Side-chain edits to a minibinder against a Bradyrhizobium diguanylate cyclase

A charged, mostly helical protein surface poses a chemical problem: its side chains are already well solvated, and a binder must repay the cost of displacing water from them. The site considered here, on a diguanylate cyclase from Bradyrhizobium, mixes basic and acidic residues with a few nonpolar ones. The binder is a helical minibinder of 64 residues. All structures and binding effects described are computed predictions, not measurements.

Target sequence: MARARIEELTASAERDFLLDIFNRRGFARELHRSIAFIKRYDATGALVVLDVDRLKPINDTFGHAAGDEVLKAVARILSEQVRSSDVIGRLGGDEFGVLLWHLSESDARAKAAELEEAIDRLSFTFGDQTVRAGASAGVALLDKRVNPVRALEEADRAMYIRKAQRRHEVRA

Starting binder sequence: DYYEIQNKALKALDDGVMTAKQVRKFFKDLLKEYKKNGTKDEVKQLEDVIEAADGYIDKKEKRQ

Backbone model:
């Protein structure tokens, strides 16, 4: 039926081909739905924006297949670390979004730190070289007063603060 | 601290209070002051903050 075909094409347009998580469009739709739910039921949640550190150097040195492997590993970790009610999407080439439900501010920040740590543990072998990636995560709380644009801006600013912090710190 | 300064400057950009050019000039002037009067570690930390801030500004400019 035409309706079923339209739904199939819409689902395909909202998911990332490589990673099979939401793409930017699908994640934005889920974010709007989540904020509407929060406003209707006075619920709480958190938006995490995460950027894979140094993905461009990996692509430039070892090729895009290597970068794709890193992205797949990151997506897998994100999927393993969240609940079925949480939402994951790829917002850009090296950026991910995560919508988390039913958690306090401290829990959201702890979860973001756990995601960074889990991704920091990834190790890849390209040619004869061992490569580590890493990620920087920013958190914005979602409550009834927030809108999607402001939530993304807040999480994104927080992520760039984390980038500066991680650049200055020596990684163990 | 430097991360609070970073957040406030980037929020001013998002809120339309400062332009990208104004934010870059603010950081350039601040770094110049720290190179005269700061420690090597303070300068390095500020350089890391500025690099991240430039990345944010570049990202926002591409979306225009």
């Amino acid at each position: 039926m035409a309706r079923a075909r339209i739904e199939e094409l819409t689902a395909s347009a909202e998911r990332d081909f490589l990673l099979d998580i939401f793409n930017r469009r699908g994640f934005a739709r889920e974010l709007h739905r989540s904020i509407a739910f929060i406003k209707r039921y006075d619920a709480t949640g958190a938006l995490v924006v995460l950027d894979v550190d140094r993905l461009k150097p990996i692509n430039d040195t070892f090729g895009h297949a290597a970068g794709d492997e890193v992205l797949k590993a990151v997506a897998r970790i994100l999927s393993e670390q969240v609940r079925s009610s949480d939402v994951i999407g790829r917002l850009g080439g090296d950026e991910f979004g995560v919508l988390l439900w039913h958690l306090s501010e401290s829990d959201a920040r702890a979860k973001a730190a756990e995601l960074e740590e889990a991704i920091d543990r990834l190790s890849f072998t390209f040619g004869d070289q061992t490569v580590r990636a890493g990620a920087s995560a920013g958190v914005a709380l979602l409550d009834k007063r927030v809108n999607p644009v402001r939530a993304l801006e807040e999480a994104d600013r927080a992520m760039y603060i984390r980038k500066a912090q991680r650049r200055h710190e020596v990684r163990a | 601290d430097y991360y609070e300064i970073q957040n406030k400057a980037l929020k001013a950009l998002d809120d339309g209070v400062m332009t990208a050019k104004q934010v870059r000039k603010f950081f350039k002037d601040l770094l110049k002051e720290y190179k005269k009067n700061g420690t090597k570690d303070e300068v390095k930390q500020l350089e890391d903050v500025i690099e991240a801030a430039d990345g944010y500004i570049d990202k926002k400019e591409k979306r225009q």

The starting binder meets the target with helices 1 and 3. From helix 1, Y3, Q6 and N7 lie against target I161, while N7, L10, K11 and D14 surround target R157. From helix 3, D48 and E51 pair with target R167, and A52, Y56 and K59 pack against target Y160. Each trial edits the baseline, the best design so far, and is compared with it. All edits are to the binder.

Trial 1 combines A52L and K59P in helix 3 and comes out behind in the prediction. In the baseline, A52 fits against target Y160 and A164, and K59 forms salt bridges with target E95 and D156. The variant has no reliable pose. Leucine may crowd the space that alanine fills, while proline removes the charge and tends to disrupt a helix, so either edit could be responsible.

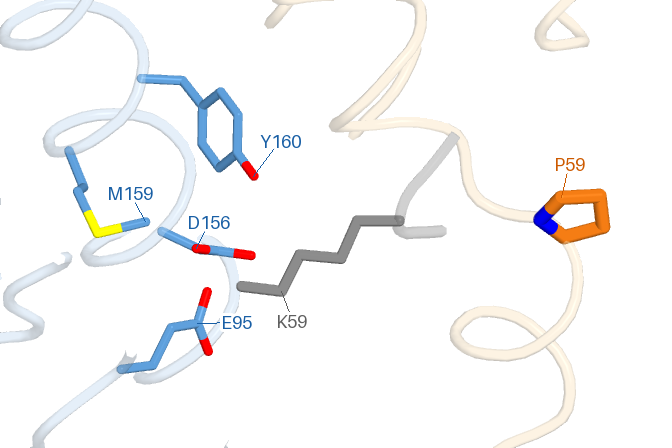
K59P overlaid on the baseline pose near target E95, D156 and Y160, with the old side chain gray, the new one orange and target residues blue. The close-ups each come from a single predicted structure, whose polar contacts are dashed; the text follows the consensus of the predictions, so the two can differ.

Trial 2, N7Q with K11L in helix 1, is expected to reduce affinity. Both original residues touch target R157, N7 through a hydrogen bond and K11 through packing. The variant cannot be placed with confidence, so its contacts are unknown. The longer glutamine might misplace the hydrogen-bonding amide, or branched leucine might fit less well than flexible lysine.

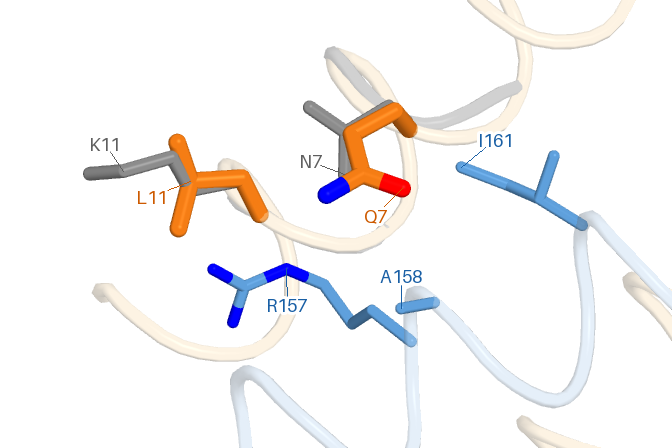
N7Q and K11L overlaid on the baseline pose beside target R157 and I161.

Trial 3 makes the single edit K44M in helix 3 and comes out far ahead in the prediction. Lysine only grazes target H168, whereas methionine packs against target R171. Binder D41 also gains a hydrogen bond to H168, and binder E47 a salt bridge with R171. A likely explanation is that removing a positive charge lets this part of the helix settle against a basic patch, with methionine covering the arginine's hydrocarbon stem. K44M enters the baseline.

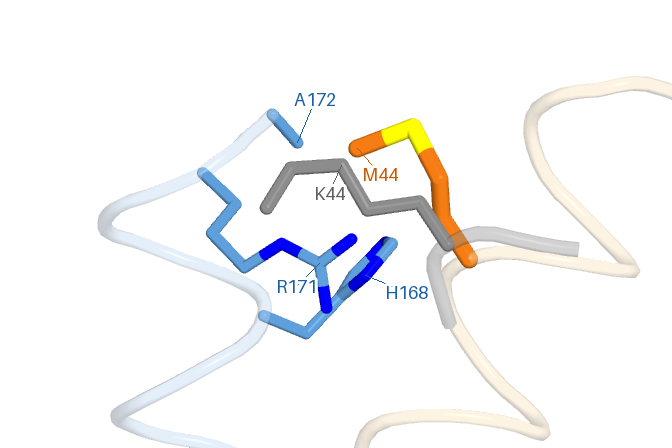
K44M with target H168, R171 and A172.

In trial 4, G55E in helix 3 falls behind in the prediction. Glycine makes little contact with target Y160, while glutamate packs against the ring and pairs with target R167. However, binder E51 loses its own salt bridge to R167, and binder Q6 loses a hydrogen bond that it makes to the Y160 backbone in the baseline. The new pair thus appears to replace an existing one, at a cost elsewhere.

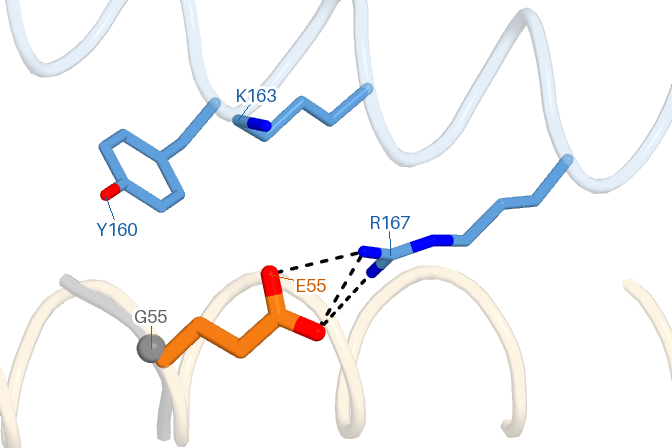
G55E with target Y160, K163 and R167.

Trial 5 brings together Q6N, Y56H and K59R, and a large reduction in affinity is expected. No dependable pose emerges. Asparagine may be too short to reach the target Y160 backbone as Q6 does. Histidine offers less surface than Y56, which lies across target D156, R157 and Y160, and arginine keeps the charge of K59 but changes its geometry. Their separate effects are unresolved.

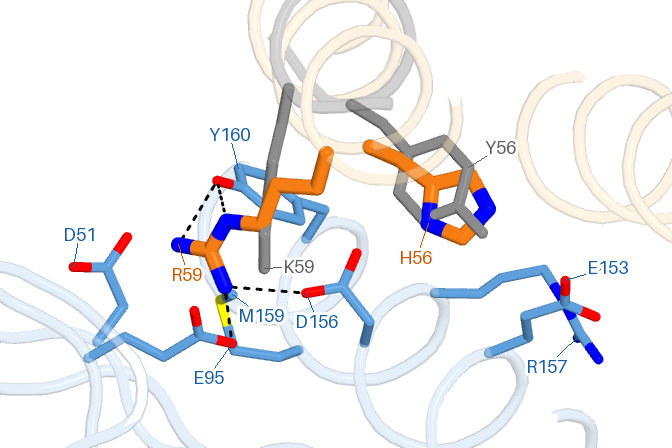
K59R and Y56H with target E95, D156, R157 and Y160.

Trial 6 pairs Q6M with N7E in helix 1 and is expected to enhance affinity. Methionine gives up the backbone hydrogen bond but packs on both target Y160 and I161. Glutamate replaces the neutral hydrogen bond to target R157 with a salt bridge, and binder A52 loses contact with Y160. Each edit plausibly suits its surroundings, one nonpolar and the other cationic, although neither is tested alone. Both are carried forward.

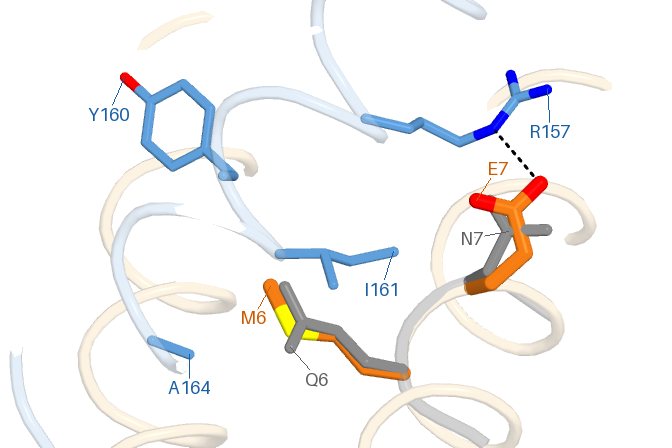
Q6M and N7E with target R157, Y160 and I161.

With M6L, E7D, D48F and I57L, trial 7 comes out behind in the prediction. Leucine at position 6 keeps target I161 but no longer reaches Y160, while D7 retains the salt bridge to target R157. Phenylalanine at 48 still packs on target R167, H168 and R171, but cannot make the salt bridges and hydrogen bond that aspartate does. Binder E47 also loses its pairing with R171, and position 57 has no steady target contact. Weaker charge complementarity is a reasonable, though unisolated, cause.

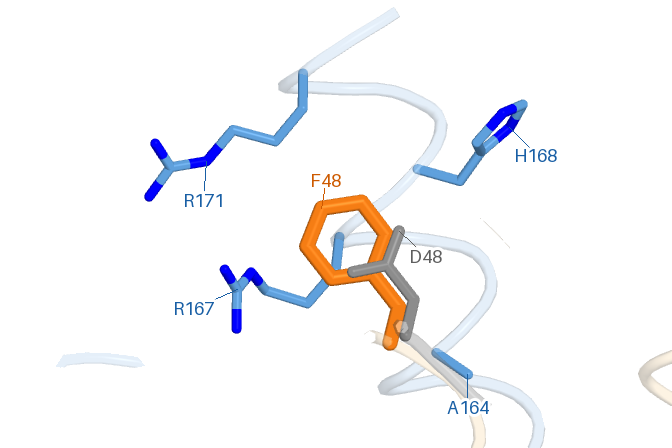
D48F with target R167, H168 and R171.

Trial 8 tests Y3V in helix 1, which is expected to reduce affinity sharply. Tyrosine spans target I161, A164 and Q165, whereas valine retains I161 and Q165 but misses A164. The salt bridge between binder E47 and target R171 disappears as well. Since this edit stands alone, it suggests that the large ring both covers a nonpolar patch and steadies the wider interface.

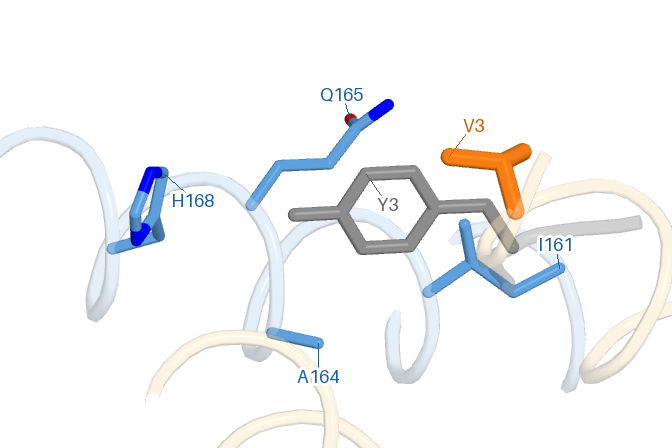
Y3V with target I161, A164 and Q165.

Trial 9 combines E7D, D15E, V49I and Y56L, and the prediction puts it behind the baseline. D7 again pairs with target R157, but E15 only brushes target R150, with which D15 forms a salt bridge. Leucine at 56 touches the same target residues as tyrosine, though with a smaller side chain, and position 49 remains marginal. Binder D48 loses its salt bridge to target R167. The lost pairs may matter, and D15E illustrates that keeping a charge need not keep its interaction.

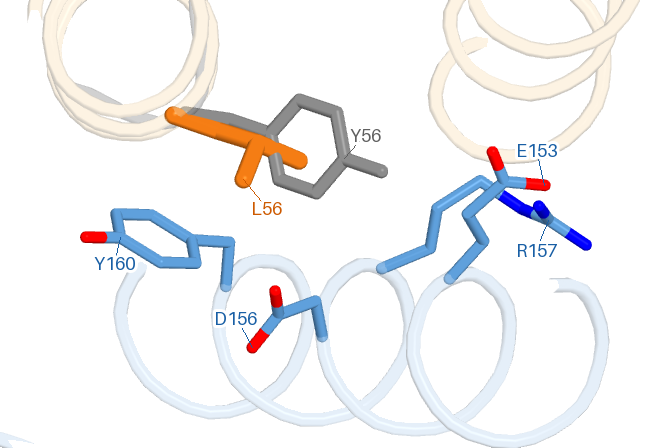
Y56L with target D156, R157 and Y160.

For trial 10, M6K with K60R, the predicted affinity is much lower. The variant yields no trustworthy pose. Lysine at 6 would place a charge where methionine packs on target Y160 and I161, close to the positive R157. That seems the likelier problem, since K60 only skims target E153 in this baseline, but the arginine edit cannot be excluded.

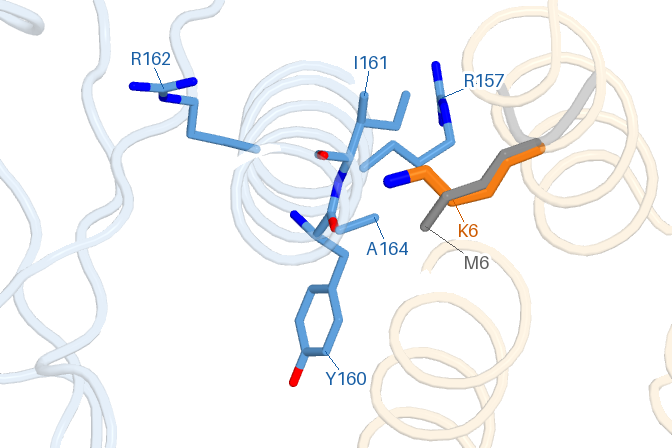
M6K overlaid on the baseline pose near target R157, Y160 and I161.

Trial 11 introduces E7Y, V49L and Y56K and comes out far behind in the prediction. Its placement on the target is uncertain. E7Y removes an acidic partner of target R157, and Y56K replaces the ring lying against that arginine with a like charge. Together they could make this region repulsive. The contribution of V49L, at a position scarcely touching target A164, is unknown.

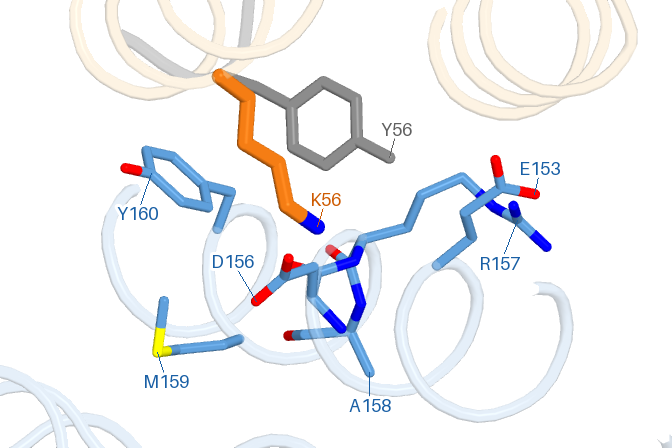
Y56K overlaid on the baseline pose near target D156, R157 and Y160.

Trial 12 comprises A12S, L31Y, G55E and K62R, and it comes out ahead in the prediction. Only E55 makes steady contact with the target, again packing on Y160 and pairing with R167. This time binder E51 keeps its bridge to R167 and binder D48 loses its own, while binder R63 loses one to target E95. G55E alone is unfavorable in trial 4, so the difference may lie in the altered baseline or in indirect effects of the other edits. The contacts do not settle this. All four edits join the baseline.

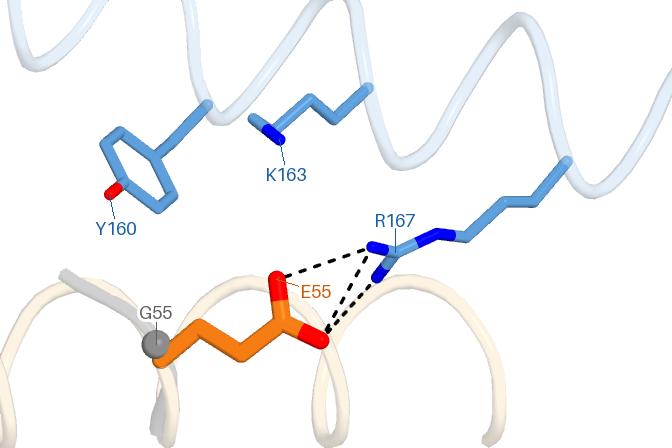
G55E with target Y160, K163 and R167.

In trial 13, the edits Y3F, L10F, K11V and K60M are expected to reduce affinity greatly. No pose is predicted with confidence. Y3F removes the hydroxyl from the ring on target I161, A164 and Q165, while L10F and K11V reshape the packing around target R157. K60M removes a salt bridge that lysine makes with target E153 in this baseline. The result cannot show whether phenylalanine alone would serve at position 3.

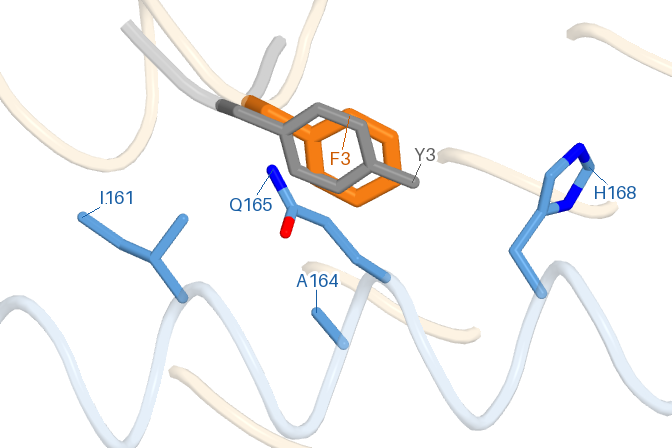
Y3F with target I161, A164 and Q165.

Trial 14, D54E in helix 3, leaves predicted affinity essentially unchanged. Neither acid contacts the target steadily, so the extra methylene presumably has little to act on. D54 is retained.

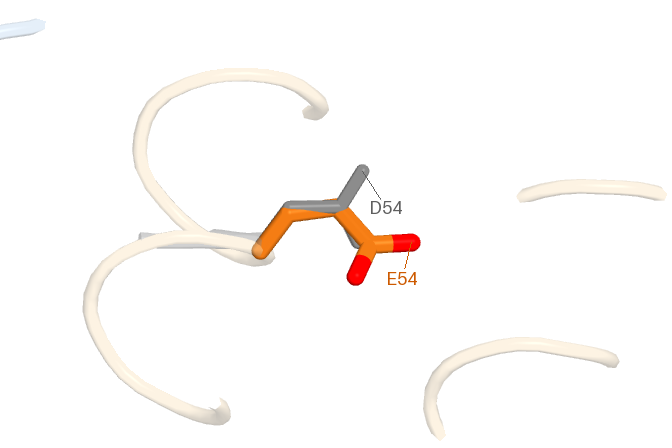
D54E, with no target residue close enough to be drawn.

Trial 15 applies D14I, M44Q, V49L and Y56L and finishes far behind in the prediction. Its contacts cannot be read for lack of a reliable pose. D14I removes a like charge near target E153, but also a salt bridge to target R157. M44Q makes the side chain on target R171 more polar, Y56L removes the ring beside target Y160, and V49L alters a marginal contact. Several losses may compound.

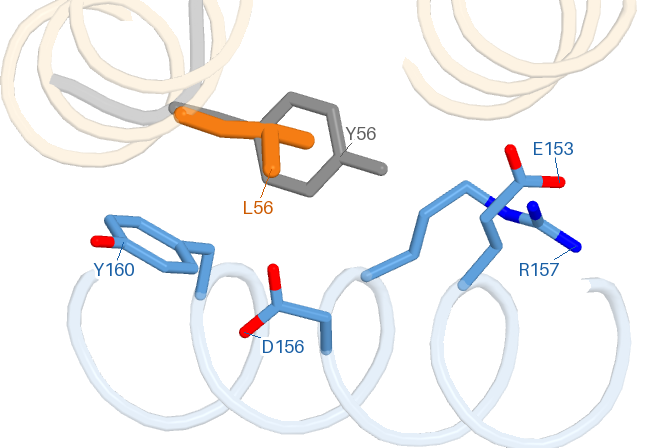
Y56L overlaid on the baseline pose near target D156, R157 and Y160.

Trial 16 tests V49I alone, and the variant comes out about level in the prediction. Isoleucine, like valine, only grazes target A164, so the added carbon apparently buries little. The baseline is unchanged.

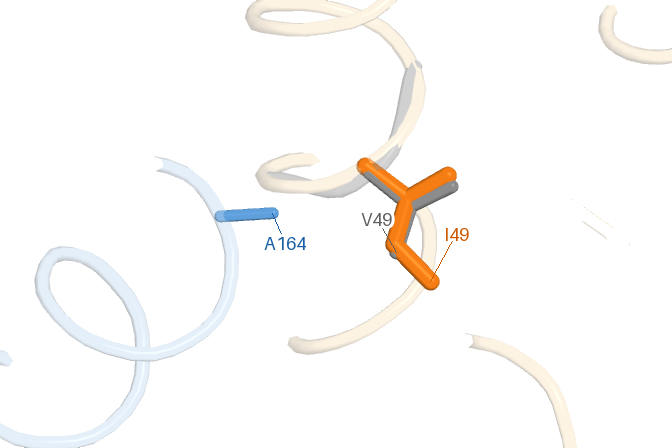
V49I with target A164.

In trial 17, K25Q in helix 2 is expected to have no appreciable effect on affinity. Neither residue makes steady contact with the target, which suggests that this charge lies too far away to matter. The edit is not kept.

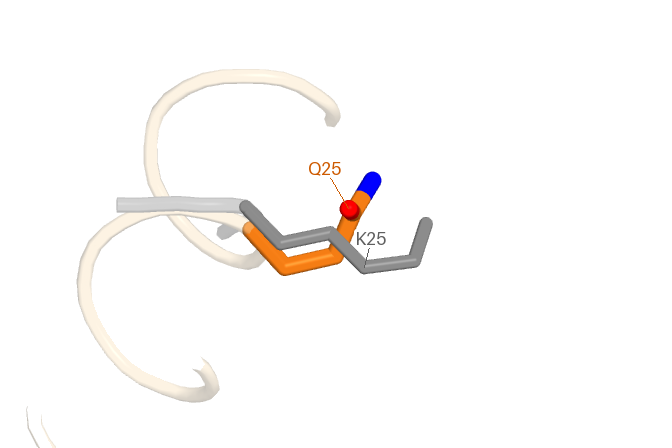
K25Q, with no target residue close enough to be drawn.

Trial 18 combines Y2L, V49I and R63L and is expected to enhance affinity. R63L removes a positive charge near target R24, although leucine makes no steady contact of its own. Position 2 stays off the interface, and I49 remains marginal. Binder M6 gains packing on target A164, while binder D48 loses packing on target H168. Because V49I alone is neutral, relief of repulsion is an attractive explanation, but an indirect effect of Y2L is also possible. All three edits are kept.

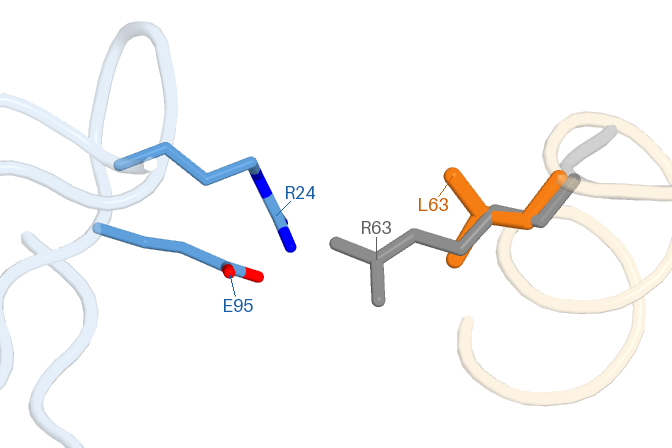
R63L with target R24 and E95.

This variant is the best design overall, with a confidently modelled interface, and it comes out far ahead of the start in the prediction. It carries Y2L, Q6M, N7E, A12S, L31Y, K44M, V49I, G55E, K62R and R63L.

Final binder sequence: DLYEIMEKALKSLDDGVMTAKQVRKFFKDLYKEYKKNGTKDEVMQLEDIIEAADEYIDKKERLQ

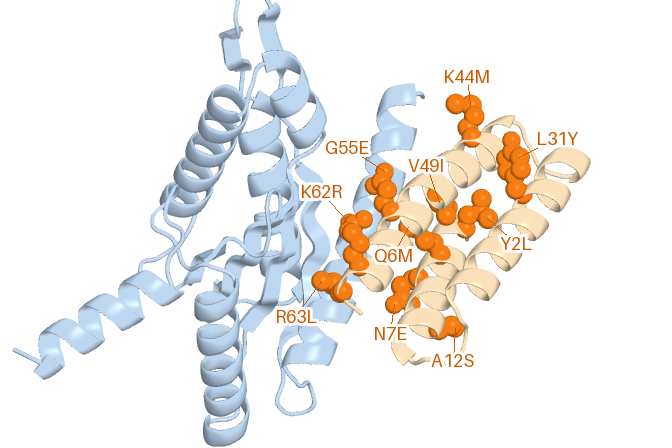
The final complex, with the target pale blue, the binder pale orange and side chains that differ from the start as orange spheres.

The predictions favor a binder that covers the target's nonpolar patch at Y160, I161 and A164 and matches the charges around it. The clearest evidence, from single edits, supports a large ring such as tyrosine at binder position 3 and methionine in place of lysine at 44, against target R171. Combined edits and modelled contacts support a long nonpolar residue at 6, a small one at 52, and tyrosine at 56 across target D156, R157 and Y160.

Around this core, the favored design presents acids to the target's arginines: D15 to R150, E7 and D14 to R157, E51 and E55 to R167, and E47 and D48 to R171. Binder K59 and K60 answer the acidic patch of target E95, D156 and E153. The predictions argue against shrinking the aromatic side chains, giving up established salt bridges, or placing positive charge beside target arginines, and, less directly, against proline in a contacting helix. An added acid also warrants caution when it competes for an arginine that already has a partner.